# Side-chain changes in a minibinder against a bacterial SDR family oxidoreductase

The binder covered a surface formed by a β-strand, neighbouring helices and adjoining loops of an SDR family NAD(P)-dependent oxidoreductase from Pseudomonadota. All structures and outcomes here were computed, with a model rather than an experiment deciding each comparison.

Target sequence: MGPARHPRQQCRRHAACARGRSRSRGLAPHDRAQPVRPDGTTKAALPHLKAAKGHIVNVSSVAGRVANPGASGYAATKFGVVAFSESLRREVYADKVRVTVIEPGLVRTELGDHITNEEFKAGLEHRLATMEALTAEDIANAILYAVSQPPHVNVNEILIRPTDQER

Starting binder (65 residues): MPPGPLSLTYEYDGRRILVVDDDVEVMIAFVRRLFRLPDPPLAVPRSVDDPEAFERVVEELRRLR

Co-folded model of the target and the binder:
């Protein structure tokens, strides 16, 4: 869901859960994959990304380019990711920070289990039953392609659909 | 609606990467690719629905490297 979805209710001071700090005198800088909380994560990470000339990859959707009937809230959220990403890219390019948006079409994942709109959910289930959808691995490969490019190459958007998906 | 988006920070060959996605299965698939792990072991969950569970899955995958 879009950037406006801060889970304000259950304050998520998840930073306290970054307990890696006890792991040995624990301040080893060598952990290379660490999950982080979404809230404010880009802002908190930005100084480190700039220092490292890093790369930000935001996953949006085809719904961030085309707003279909019945999915207006979802589309508004995904359009927001695209807009945010382009604004961010222009703010950080001089720091050599790259920004990529991945825009997948239909993907077979458990994400649909969280949808509460029954008509939208039924439509999704029908499409999954009648189309060879993308897999999570397909999206992971697109992310890897983008981040594996030489530093002077900034892949800005990857629009990727199942072959059978017209829209 | 799923929980808010997940994010992952990774440093590979001196590059710092931040990936943001609300789909936990995509994030786990990406972590497996980063760690060069084969198809998931039977003991590692393929999906989670909260950030602490996601962190535990990533740590389990790290131990399999």
């Amino acid at each position: 869901m879009g950037p406006a979805r801060h889970p304000r209710q259950q304050c998520r001071r998840h930073a306290a859960c970054a307990r890696g700090r006890s792991r040995s005198r624990g301040l080893a800088p060598h952990d290379r994959a660490q999950p982080v909380r979404p809230d404010g994560t880009t802002k908190a990470a930005l100084p480190h990304l700039k220092a490292a000339k890093g790369h930000i990859v935001n996953v949006s959707s085809v719904a961030g380019r085309v707003a279909n009937p019945g999915a207006s809230g979802y589309a508004a959220t995904k359009f927001g990711v695209v807009a945010f990403s382009e604004s961010l890219r222009r703010e950080v390019y001089a720091d050599k920070v790259r920004v990529t948006v991945i825009e997948p079409g239909l993907v077979r994942t458990e994400l649909g289990d969280h949808i509460t709109n029954e008509e939208f959910k039924a439509g999704l289930e029908h499409r999954l039953a009648t189309m060879e959808a993308l897999t999570a691995e397909d999206i992971a490969n697109a992310i890897l392609y983008a981040v594996s490019q030489p530093p002077h190459v900034n892949v800005n958007e990857i629009l990727i659909r199942p072959t059978d998906q017209e829209r | 609606m799923p929980p808010g988006p997940l994010s992952l920070t990774y440093e590979y060959d001196g590059r710092r990467i931040l990936v943001v996605d609300d789909d936990v299965e995509v994030m786990i698939a990406f972590v497996r690719r980063l760690f060069r792990l084969p198809d998931p072991p039977l003991a590692v969950p393929r999906s989670v629905d909260d950030p602490e569970a996601f962190e535990r899955v990533v740590e389990e995958l790290r131990r399999l490297r």

In the starting model, the binder's second strand paired with target His55, Val57 and Val59. Its first helix lay along target Ala136 to Leu144 and began beside the target loop bearing Thr109 and Glu110. Each step altered the baseline, meaning the best design up to that point.

## The binder's helices and the loop at target Glu110

The first step was E55M, in the binder's second helix. Against the target, this form was predicted to perform on a par with the baseline. Binder Glu55 had rested against target Pro35, whereas in a slightly displaced binder the methionine only grazed target Cys11. The Pro35 contact thus appeared dispensable, and the change was not kept.

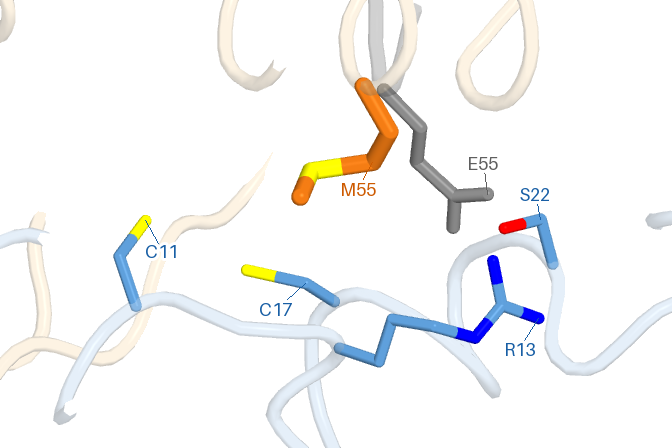
E55M near target Cys11, Arg13, Cys17 and Ser22, with the old binder overlaid on the new pose; in close-ups the old side chain is gray, the new one orange and target residues blue. Each close-up shows one of several predicted models, with close polar atoms joined by dashes; the text follows the consensus of the predictions, so the two can differ.

Given E25Q, early in the first helix, predicted binding stayed level. Like the glutamate, binder Gln25 lay against target Thr109 and Glu110 and hydrogen-bonded to the Glu110 backbone. The amide removed a negative charge from beside Glu110, so that repulsion apparently cost little. Glu25 was retained.

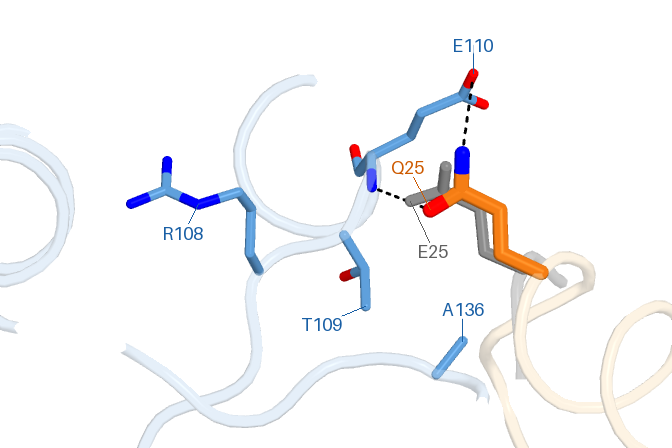
E25Q with target Arg108, Thr109, Glu110 and Ala136.

Carrying V26I, in the same helix, the binder formed a modelled interaction that matched the baseline's. Either side chain met target Ala136 and Ile139, and a small repositioning brought binder Phe30 against target Ala140. Valine seemed already sufficient for this nonpolar patch, and it stayed.

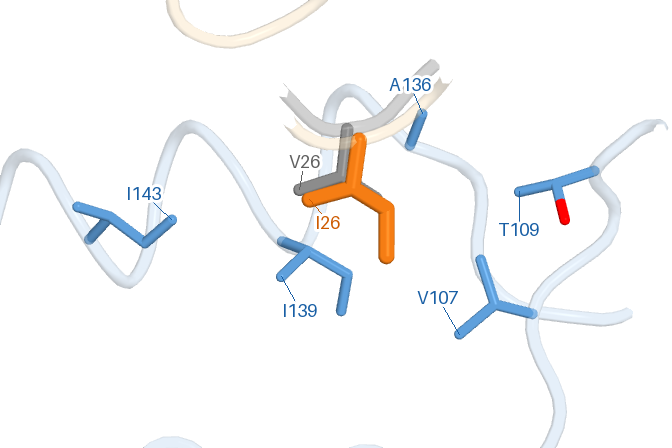
V26I with target Val107, Thr109, Ala136, Ile139 and Ile143.

The F54I form, altered in the second helix, was computed to perform about as well as the baseline. Binder Phe54 had leaned on target Pro35, but the isoleucine found no lasting partner. Elsewhere, binder Phe30 reached target Ala140 and binder Leu37 reached target Leu144. These gains may have offset the loss, or Pro35 may again have mattered little. The change was dropped.

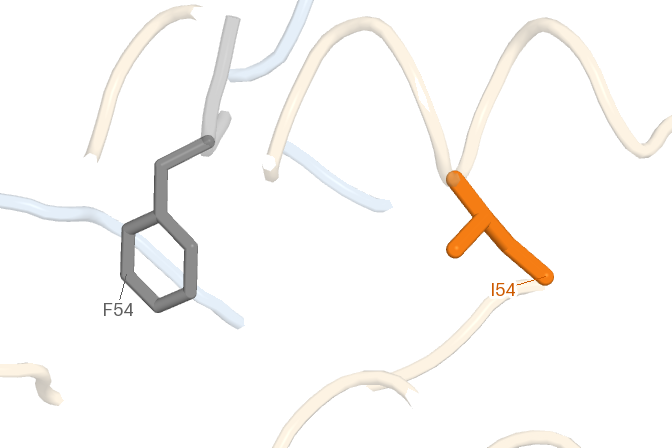
F54I, with the old binder overlaid on the new pose and no target residue near enough to draw.

With D23S and E25D together, at the entry to the first helix, predicted binding rose. Binder Asp23 had hydrogen-bonded to target Thr109; the serine bonded to Glu110 instead and touched both Thr109 and Leu111. Binder Asp25 kept the bond to the Glu110 backbone, and the backbones of binder Val24 and Asp25 added bonds to Glu110. Binder Asp22 also reached target Leu111 and Phe30 reached Ala140, while binder Arg16 left target His48.

One less acid and shorter side chains may have let the helix end settle against the acidic target loop, although neither change was tested alone. Both entered the baseline.

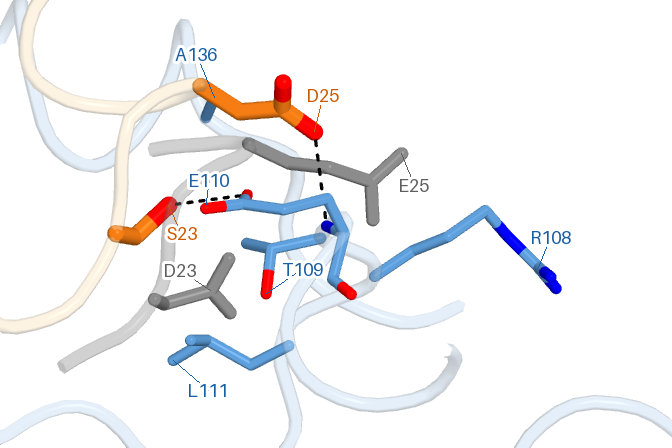
D23S and E25D with target Arg108, Thr109, Glu110, Leu111 and Ala136.

Carrying L6F in the first strand and L34F in the first helix, the binder formed a weaker predicted interaction than the baseline. Binder position 6 had no persistent partner with either residue. Binder Phe34 pressed on target Leu144, which the leucine had only skimmed, but binder Ser23 lost its bond to target Glu110, and both it and Asp22 parted from Leu111. Added bulk may have eased the binder away from that loop. The pair was discarded.

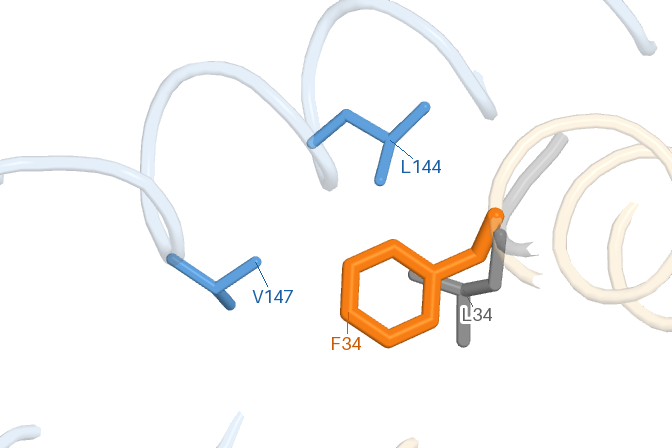
L34F with target Leu144 and Val147.

## The paired strand and the binder's flanking loops

Against the target, the D21T form was predicted to perform far better than the baseline. At the end of the binder's second strand, both aspartate and threonine lay against target Val59. The binder moved somewhat, and its Tyr12 gave up contacts with target Leu144, Val147 and Ser148, so the contacts did not explain the gain. Plausibly, an uncharged, β-branched residue suited both the strand and its nonpolar neighbour better than a carboxylate, which is costly to shield from water. D21T joined the baseline.

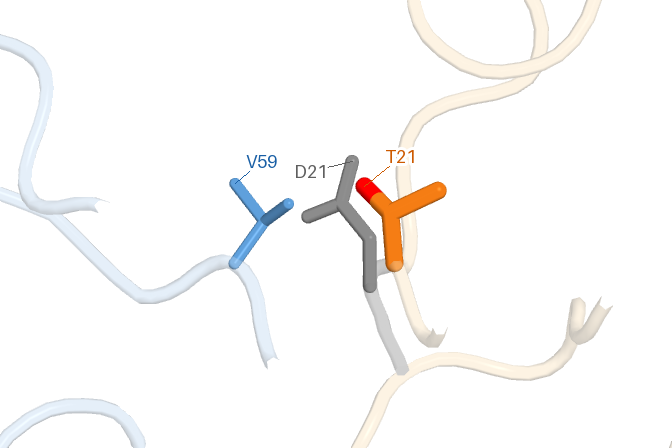
D21T with target Val59.

Given G4N, in the binder's N-terminal loop, modelled binding held steady. Neither glycine nor asparagine engaged the target consistently, so the added amide had no evident partner. Gly4 remained.

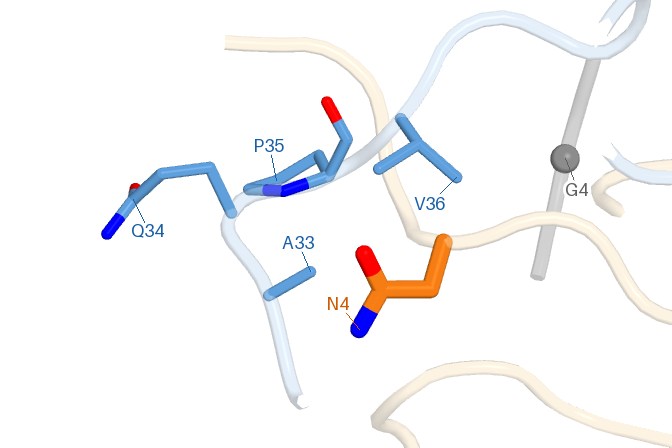
G4N near target Ala33, Gln34, Pro35 and Val36, with the old binder overlaid on the new pose.

With V19I in the second strand and V24L in the first helix, the computed interaction equalled the baseline's. Binder Ile19 kept the valine's contact with target Ile143 and also reached Val57. Binder Leu24 met target Leu111, whereas the valine had merely brushed Glu110. The extra nonpolar contact brought no net benefit, and neither change was kept.

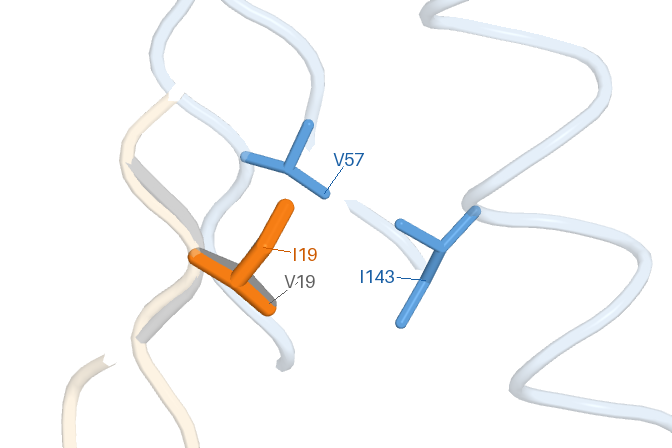
V19I with target Val57 and Ile143.

The form combining L18N in the second strand with R56E in the second helix was predicted to perform far worse than the baseline. The binder adopted a different pose, although its Asn18, like the leucine, contacted target Leu49 and Ile56 and paired with the backbone of His55 and Val57. Binder Arg56 had formed a salt bridge with target Glu110, while Glu56 had no stable partner. A polar amide on a hydrophobic patch and a reversed charge could each have been costly, and their effects could not be separated. Both were rejected.

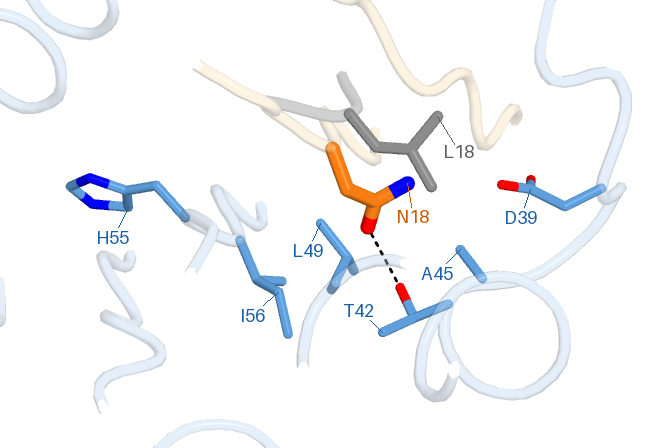
L18N with target Asp39, Thr42, Ala45, Leu49, His55 and Ile56, the old binder overlaid on the new pose.

Given V24A, at the start of the first helix, predicted binding was essentially unchanged. The binder lost only the valine's glancing contact with target Glu110. Together with the earlier leucine variant, this suggested that side-chain size mattered little here. Val24 stayed.

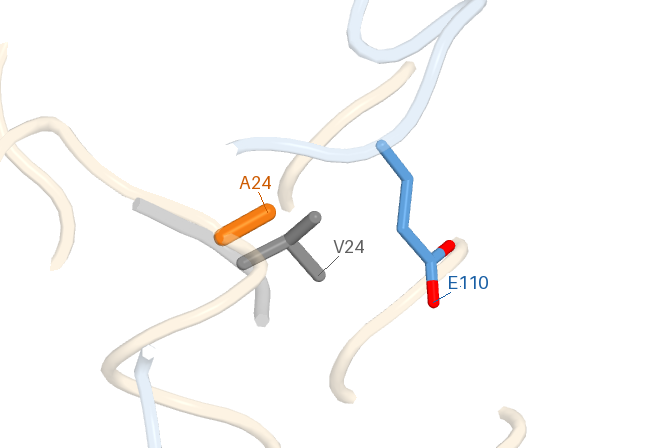
V24A with target Glu110.

Carrying D22S, in the loop after the second strand, and F30Y, in the first helix, the binder formed an interaction predicted to match the baseline's. The salt bridge from binder Asp22 to target Lys78 became a hydrogen bond from serine. Binder Tyr30 covered target Ala140, Ile143 and Leu144 as the phenylalanine had. Each replacement kept its partners, which may explain the tolerance, but neither was carried forward.

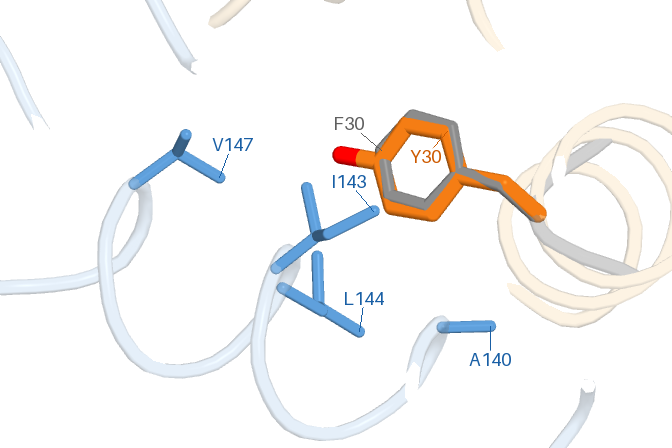
F30Y with target Ala140, Ile143, Leu144 and Val147, the old binder overlaid on the new pose.

The V20I form, altered in the second strand, performed comparably to the baseline in the model. Binder Ile20 preserved the backbone bonds to target Val57 and Val59 and added contact with Asn58. Binder Val24 also reached target Leu111, and binder Asp49 formed a salt bridge with target Arg37. This position seemed to serve mainly through its backbone, and valine was retained.

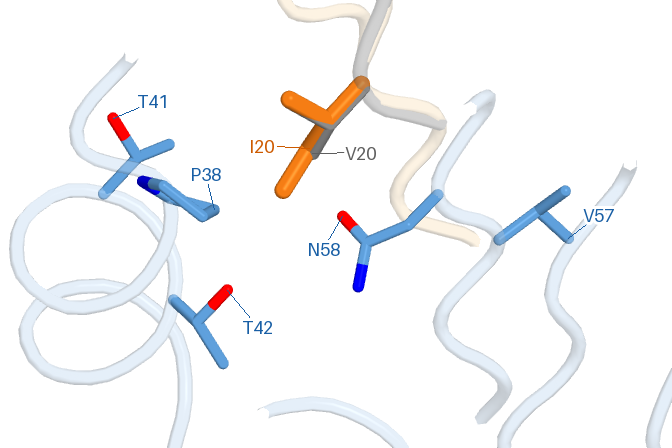
V20I with target Pro38, Thr41, Thr42, Val57 and Asn58.

## The first helix's tip and the margins of the sheet

Given D25A, predicted binding dropped. Binder Asp25 had nestled against target Thr109 and Glu110 and hydrogen-bonded to the Glu110 backbone; alanine lost that bond and made only faint contact with those residues and Ala136. Glutamate, glutamine and aspartate had all made the bond, so a polar side chain able to reach the loop appeared to matter more than relief of charge repulsion. Asp25 was kept.

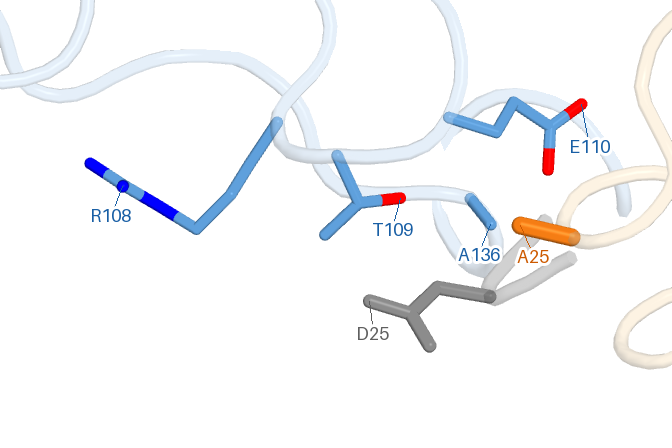
D25A with target Arg108, Thr109, Glu110 and Ala136.

Carrying Y10F, in its first strand, the binder formed a much weaker modelled interaction than the baseline. Binder Tyr10 had lightly touched target Val147, whereas Phe10 lay against target Val59 in a different binding arrangement. So slight an original contact did not account for the loss. The hydroxyl may have helped to hold the binder's fold or orientation, and tyrosine stayed.

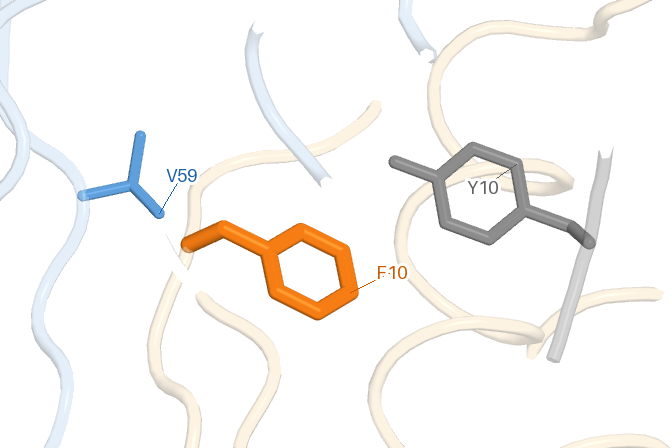
Y10F with target Val59, the old binder overlaid on the new pose.

The form with T21V in the second strand and V48I in the loop before the second helix was predicted to perform far below the baseline. Binder Val21 still met target Val59, but binder Ile48 lost the valine's marginal contact with target Thr41, and binder Ile17 separated from target Val147. Valine resembles threonine in shape but lacks its hydroxyl, so that group may have mattered; the bulkier Ile48 could equally have been responsible. Neither change was adopted.

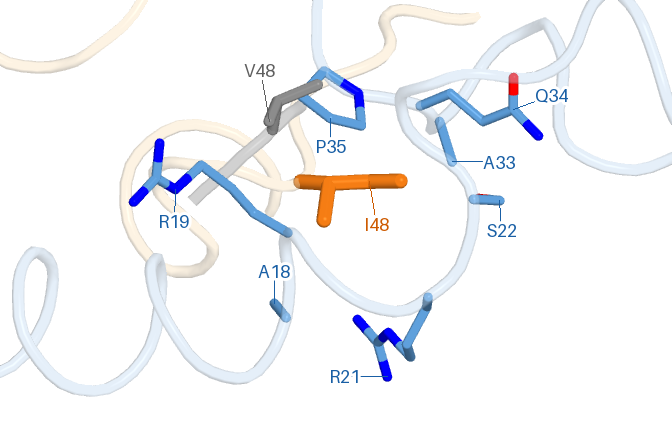
V48I near target Ala18, Arg19, Arg21, Ser22, Ala33, Gln34 and Pro35, with the old binder overlaid on the new pose.

## The interface as a whole

The best design carried D21T, D23S and E25D. It was predicted to bind far better than the starting binder, with a confidently modelled interface.

Final binder: MPPGPLSLTYEYDGRRILVVTDSVDVMIAFVRRLFRLPDPPLAVPRSVDDPEAFERVVEELRRLR

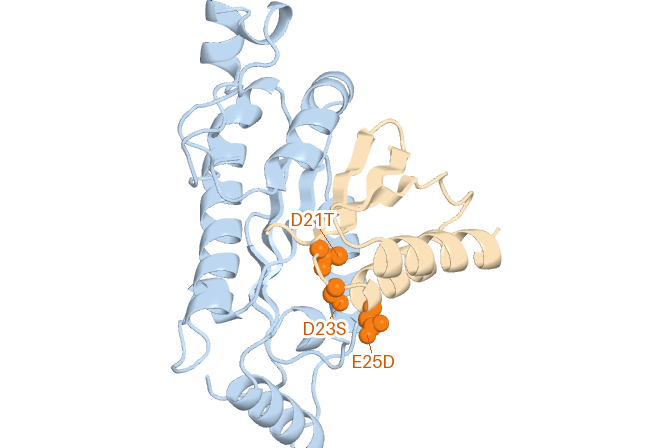
The final complex, with the target pale blue, the binder pale orange and side chains that differ from the start as orange spheres.

The predictions favored a binder strand that paired, through Arg16, Leu18 and Val20, with target His55, Val57 and Val59. Nonpolar binder side chains lined the site: Leu18 against target Leu49 and Ile56, Ile17 against Val147, Val19 against Ile143, Val26 against Ala136 and Ile139, and an aromatic ring at position 30 over Ala140, Ile143 and Leu144. Enlarging binder positions 19, 20, 24 or 26 brought no predicted gain.

Polar choices distinguished the better models. These had threonine at binder position 21 beside target Val59, and serine at 23 combined with aspartate at 25 near the Glu110 loop, where position 25 appeared to need a hydrogen-bonding side chain. Binder Asp22 and Arg56 formed salt bridges with target Lys78 and Glu110, respectively, and binder Arg33 hydrogen-bonded to target Asn141.

The predictions argued against aspartate at binder position 21, alanine at 25 and phenylalanine in place of Tyr10. They also disfavored L6F with L34F, L18N with R56E, and T21V with V48I, though only as pairs.